A protein surface that mixes hydrocarbon with charge poses a double problem: a binder must cover the nonpolar side chains while leaving the charged ones either a partner or access to water. The site considered here, on the Vibrio phosphorelay protein LuxU, is such a surface. All structures and binding outcomes below are computational estimates, and none has been tested by experiment.

Target sequence: MIADTSADVIPILIDHYVEESALRLSNITEAMNSKNVEQLEFETHTLGSAAFALGNRALAELAREIEKQCLQKQFDVALDRIPLLLSLAKRSIDALVMRKDLGFIDA

Starting binder, a 78-residue minibinder: QKKLSASEIIRKLIKLMIKMAPSIIEEYLEQFEELEEEGGEGGRRSLFEELYDQIIDLLPFFRRLIKKVLRKQKEAQQ

Predicted complex (target, then binder):
Amino acid sequence: MIADTSADVIPILIDHYVEESALRLSNITEAMNSKNVEQLEFETHTLGSAAFALGNRALAELAREIEKQCLQKQFDVALDRIPLLLSLAKRSIDALVMRKDLGFIDA
Amino acid sequence: QKKLSASEIIRKLIKLMIKMAPSIIEEYLEQFEELEEEGGEGGRRSLFEELYDQIIDLLPFFRRLIKKVLRKQKEAQQ
Repeated sequence: MIADTSADVIPILIDHYVEESALRLSNITEAMNSKNVEQLEFETHTLGSAAFALGNRALAELAREIEKQCLQKQFDVALDRIPLLLSLAKRSIDALVMRKDLGFIDA
Repeated sequence: QKKLSASEIIRKLIKLMIKMAPSIIEEYLEQFEELEEEGGEGGRRSLFEELYDQIIDLLPFFRRLIKKVLRKQKEAQQ
């Protein structure tokens, strides 16, 4: 488990994830509004990697599905799923910040 | 708790990256076994390519973190 292997660097990893994911979410919103499919593809790929690094499989898989839909030119399907992606990503940030601040990893 | 040096942080991050690969491999082996029950050899090769891609995709995420740690160390020494 990630918590069992490097507990003293976990807060640093969480801070990095929060910074990275917040940037990805901002850029995803911009890409959605401007219908910039190439940016949407890049940002969902990158968010998926960040989620995967933190062990959030549901978020990682959704991000990669949206990326694949962009690659397959299924833009309407990809755009319809962005609200769910943003919701899951924001929840992942809140959960990890709570774990870091309250030390739930050690409990 | 004592503050970790940048080299200690980087070493621990590298160790974390190394420990993550077995977990990723185990997860994909489970999916691989499910495809064998369904008889899909083409699906097994696709899963193997996905495994490789996911391991490779972790590197940029951690590389950016390591660069941040090194940058902060350099700033602290000025």

The binder presents two helices. Helix 1 runs past target D8, V9 and I12 toward target F52 and R57, while helix 2 meets target L13, H16, E20 and A53. Each mutant is compared with the reference, the best design so far, which is initially the starting binder. Substitutions always refer to the binder.

The mutant M20F+F61M+R64V gives a large predicted loss. In the reference, binder M20 touches target A53, binder F61 sits among target L13, H16, Y17, A50 and L54, and binder R64 pairs with target E20. Valine cannot form that salt bridge, but the mutant has no reliable docked structure, and the three effects cannot be separated.

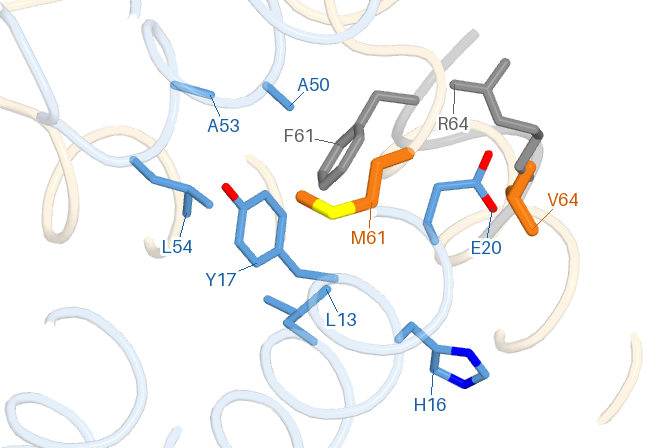
F61M and R64V near target L13, H16, Y17 and E20, with old side chains gray, new ones orange and target residues blue. Throughout, dashed lines are the polar contacts of just the one model drawn; the text follows the consensus of the predictions, so the two can differ.

L16H+F61V also ranks far lower, with no dependable model of the complex. Histidine brings polarity where binder L16 meets target I2, and valine is much shorter than the helix 2 ring it replaces. Either change could weaken nonpolar packing.

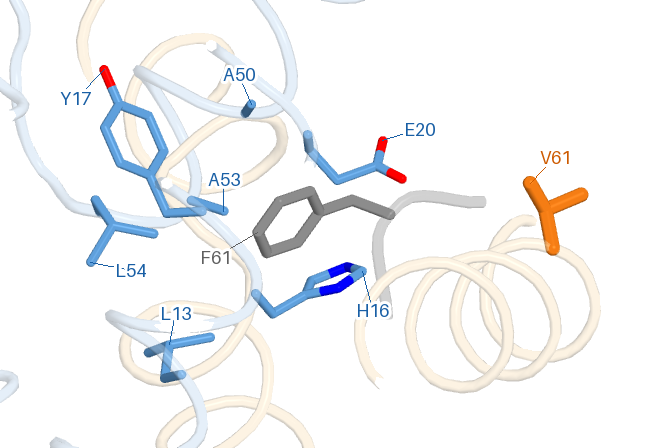
F61V laid onto the earlier design's pose, near target L13, H16, Y17 and L54.

K12R+L13Y is computed to be strongly unfavorable. Binder K12 pairs with target D8, and both original residues rest against target V9. Arginine keeps the charge, while tyrosine adds a bulky ring. Crowding is plausible, but the mutant's placement is too uncertain to show it.

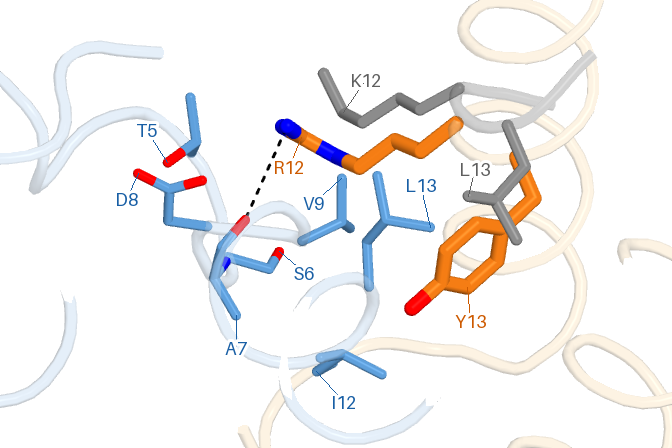
K12R and L13Y beside target D8, V9, I12 and L13.

For K12R+F61A+K68L, the predicted loss is again large, and the binding geometry is unresolved. Alanine removes the ring at binder position 61. Leucine cannot reproduce binder K68's hydrogen bond to target H16 or its salt bridges to target E19 and E20, so both polar and nonpolar contacts are at stake.

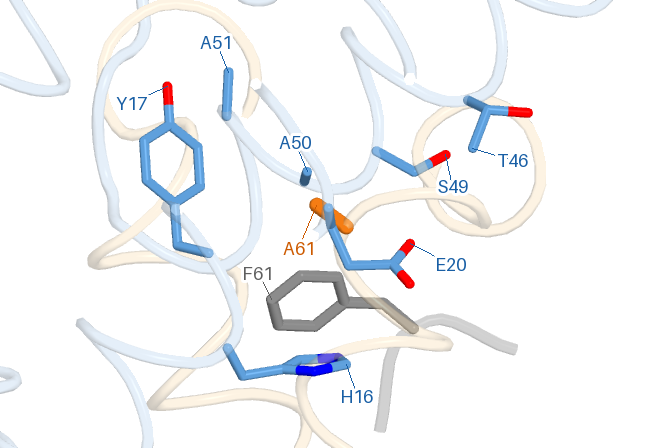
F61A superimposed on the earlier design's pose, near target H16, Y17, E20 and A50.

S23R+Q54L+P60A produces a large predicted gain. On helix 1, binder S23 has no stable partner, whereas arginine reaches target F104. On helix 2, leucine keeps glutamine's contact with target F52 but offers that ring a wholly nonpolar side chain. Binder position 60 makes no lasting contact either way, although replacing proline may steady the helix.

Binder L16 also gains target S6, L13 and I105, while salt bridges to target R64 and K68 disappear. Better nonpolar coverage may outweigh those ion pairs, though no single substitution can be credited. All three carry forward in the new reference.

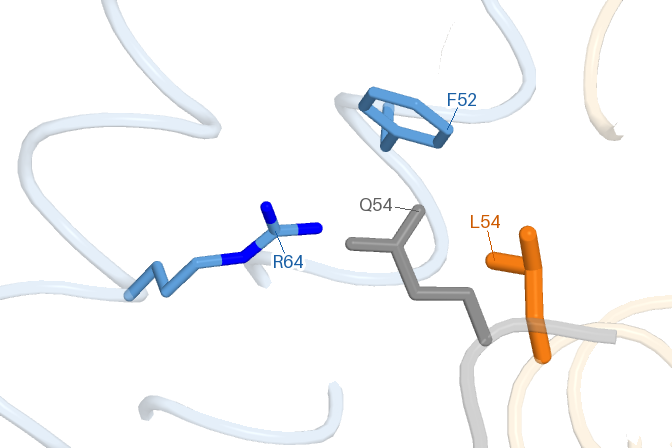
Q54L with target F52 and R64.

Against this reference, L16F+L54M ranks far lower. Phenylalanine at binder position 16 keeps target L13 but loses target S6 and I105. Methionine at position 54 leaves target F52 and only grazes target S49, and binder R23 loses target F104. Both replacements are hydrophobic, which suggests that shape matters too.

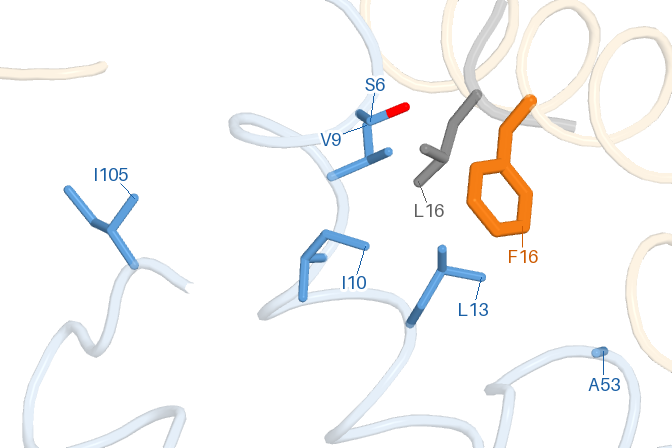
L16F among target S6, V9, L13 and I105.

A large predicted loss follows from Y28I+K68Y. Isoleucine on helix 1 still touches target F52. The new tyrosine on helix 2 spreads over target I12, D15, H16 and E19, but gives up lysine's hydrogen bond to H16 and salt bridge to E19. Binder L16 also loses target L13 and I105. The wider coverage apparently does not compensate.

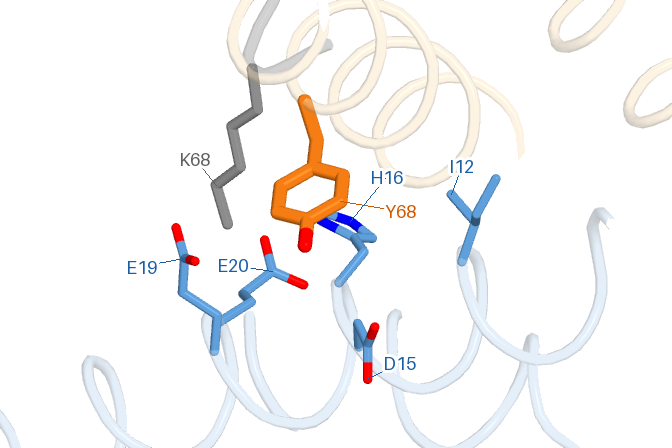
K68Y alongside target I12, D15, H16 and E19.

K19M+F61S is computed to be unfavorable. Binder K19 lies against target I105, whereas methionine only brushes target M1 and S6. Serine at position 61 hydrogen-bonds to target H16 but abandons target L13, Y17, A50 and L54. Binder L16 and M20 lose target I105 as well, so reduced nonpolar contact is a likely cause.

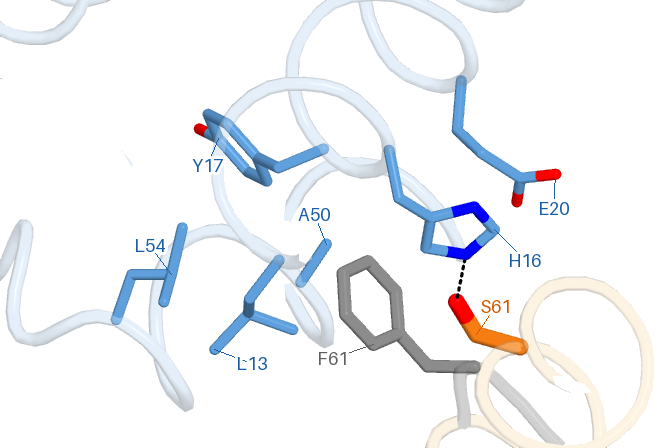
F61S facing target L13, H16, Y17 and L54.

Q31R+F62I+K68E ranks far below the reference and cannot be docked with confidence. Binder Q31 is only marginally in contact, and binder F62 touches target L13. Glutamate at position 68 would turn the attraction to target E19 into repulsion, a plausible but unisolated cause.

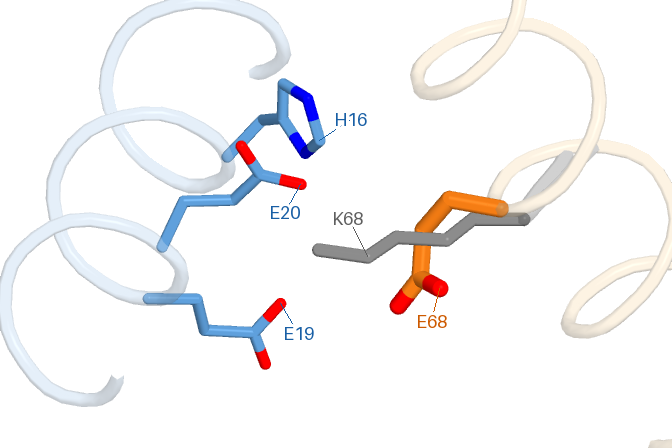
K68E placed on the earlier design's pose, near target H16, E19 and E20.

With K12N+I24F, the predicted loss is large. Asparagine hydrogen-bonds to target T5 and still touches target V9, but lysine's salt bridge to target D8 is gone. Phenylalanine meets target F52 and A53, just as binder I24 does. The missing charge is the clearer change, although the extra bulk may also cost something.

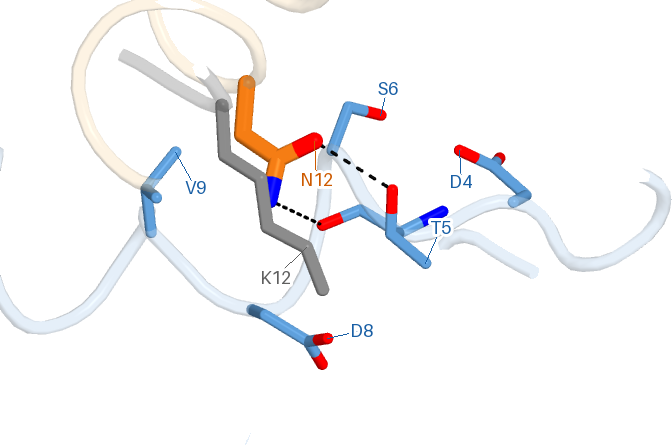
K12N near target T5, S6, D8 and V9.

L13M+L16E is computed to be highly unfavorable. Methionine extends binder position 13's reach from target V9 to target I12 and L13. Glutamate at position 16 hydrogen-bonds to target S6 and touches target I10, but loses target L13 and I105, while binder R23 leaves target F104. A carboxylate is probably costly to dehydrate among such neighbors.

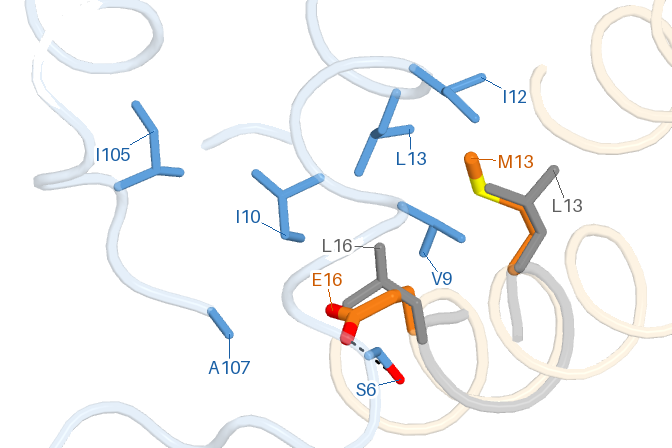
L16E and L13M with target S6, V9, I10, L13 and I105.

K12R+L65E brings a large predicted loss and no trustworthy complex. Binder L65 covers target I12, L13 and H16, so glutamate would put charge on a largely nonpolar patch. K12R has appeared only alongside other substitutions, and its own effect is unknown.

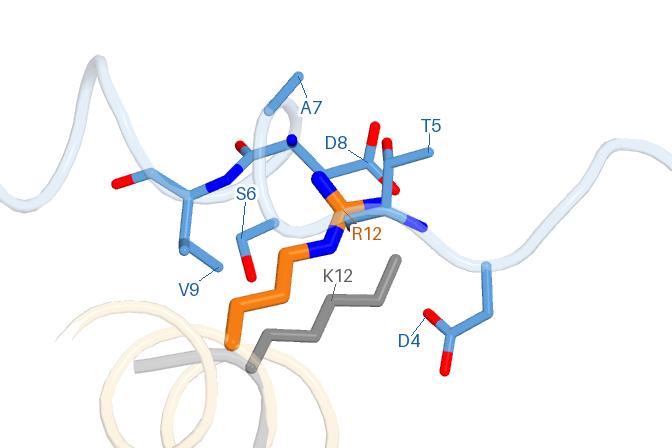
K12R overlaid on the earlier design's pose, near target S6, D8 and V9.

P22Q+F61M gives a predicted gain and becomes the reference, with both substitutions retained. Binder position 22 has no persistent target contact before or after. Methionine at position 61 keeps the backbone hydrogen bond to target H16 and the contact with target L54, but loses target L13, Y17 and A50. Binder L16 picks up target I10.

These contacts do not readily explain the gain; removing a proline from helix 1 may help. F61M also belongs to the far lower-ranking M20F+F61M+R64V, a reminder that a combination's result cannot be assigned to each member.

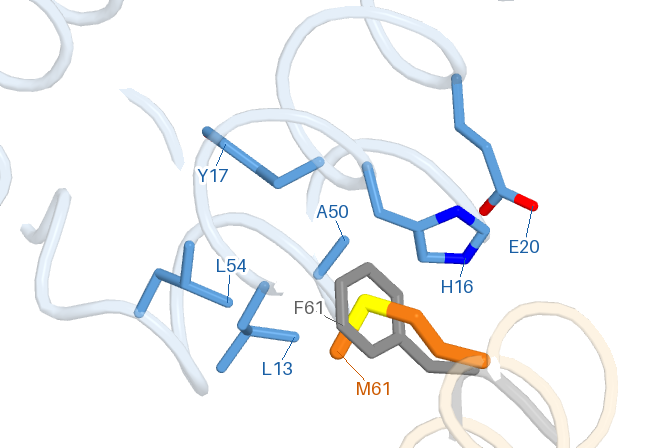
F61M among target L13, H16, Y17, A50 and L54.

M20I+Y52I+Q77N ranks about level with the reference and is not carried forward. Isoleucine at binder position 20 keeps target A53 and trades target L13 and I105 for F104, perhaps an even exchange of nonpolar contacts. Binder positions 52 and 77 remain without stable target partners.

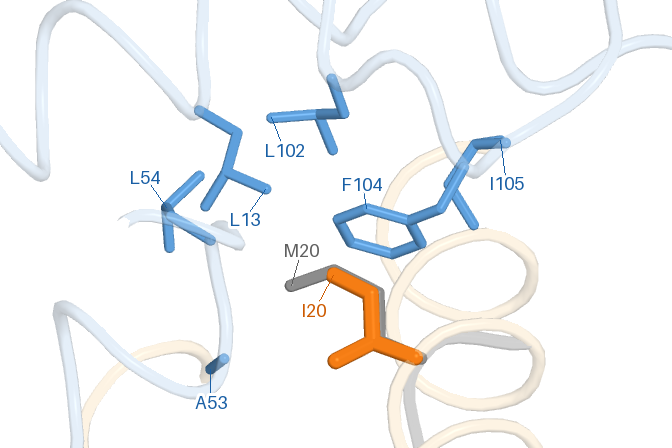
M20I near target L13, A53, F104 and I105.

L13A+D53Q+R64S ranks lower. Alanine scarcely reaches target V9, which binder L13 covers, while glutamine at position 53 preserves the contact with target H45. Serine at position 64 hydrogen-bonds to target H16 but forfeits the salt bridge to target E20. Either shortened side chain could account for the predicted loss.

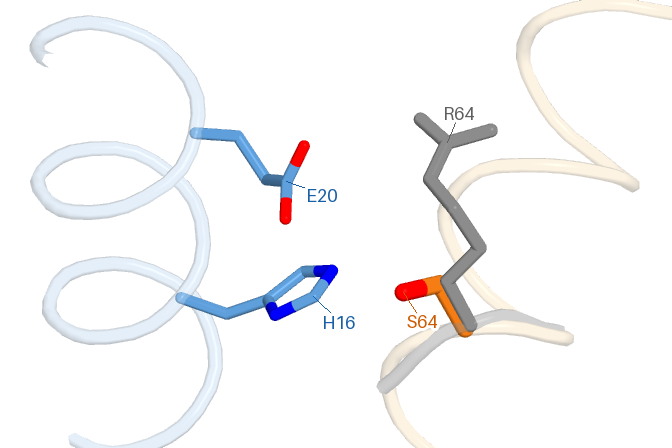
R64S beside target H16 and E20.

L29T+Q31R is computed to be essentially neutral, so the reference stands. Neither original helix 1 residue holds a steady target contact, nor does the threonine. The new arginine approaches the like charges of target R57 and R64 with no evident net penalty, possibly because water screens them.

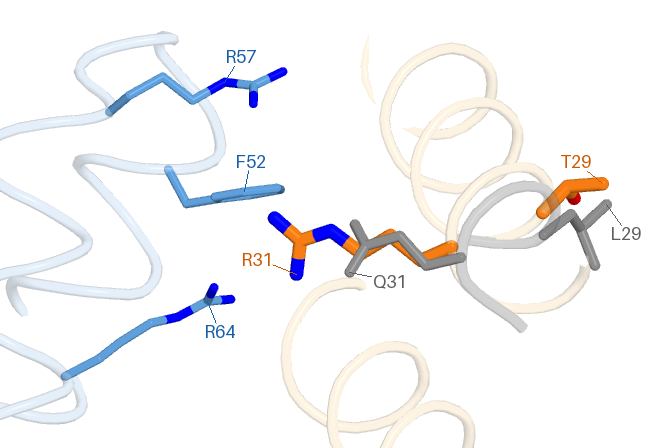
Q31R and L29T, with target F52, R57 and R64.

The best design overall is therefore the starting binder with P22Q+S23R+Q54L+P60A+F61M. It ranks far higher than the start, and its interface is predicted with confidence.

Final sequence: QKKLSASEIIRKLIKLMIKMAQRIIEEYLEQFEELEEEGGEGGRRSLFEELYDLIIDLLAMFRRLIKKVLRKQKEAQQ

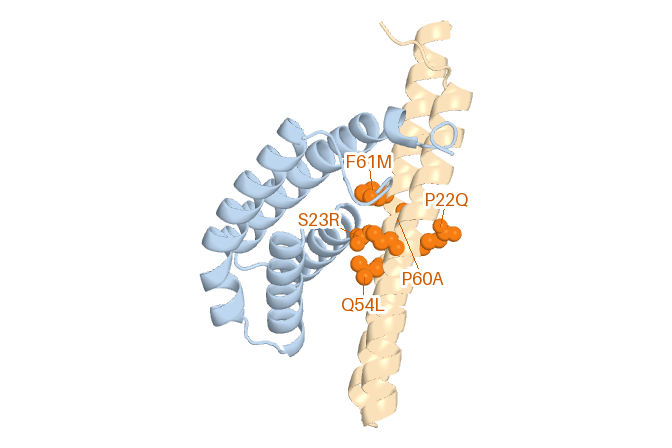
The whole final complex, with the target pale blue, the binder pale orange and side chains that differ from the start as orange spheres.

For this target, the predictions favor a nonpolar center with matched charges around it, although every inference rests on combined substitutions. The center uses binder L13 against target V9, L16 and M20 against target L13 and I105, I24, Y28 and L54 against target F52, and F62 and L65 against target L13. Leucine is the best-supported choice at binder position 16. Position 20 appears to accept isoleucine, and position 61 can accommodate methionine or phenylalanine.

Around that center, the favored design pairs binder K12 with target D8, R64 with target E20, K68 with target E19 and E27 with target R57. Binder R23 reaches target F104, and neither helix retains the proline at position 22 or 60. The predictions argue against acidic residues at binder positions 16, 65 and 68, small side chains at 61, and giving up the positive charge at 12, 64 or 68.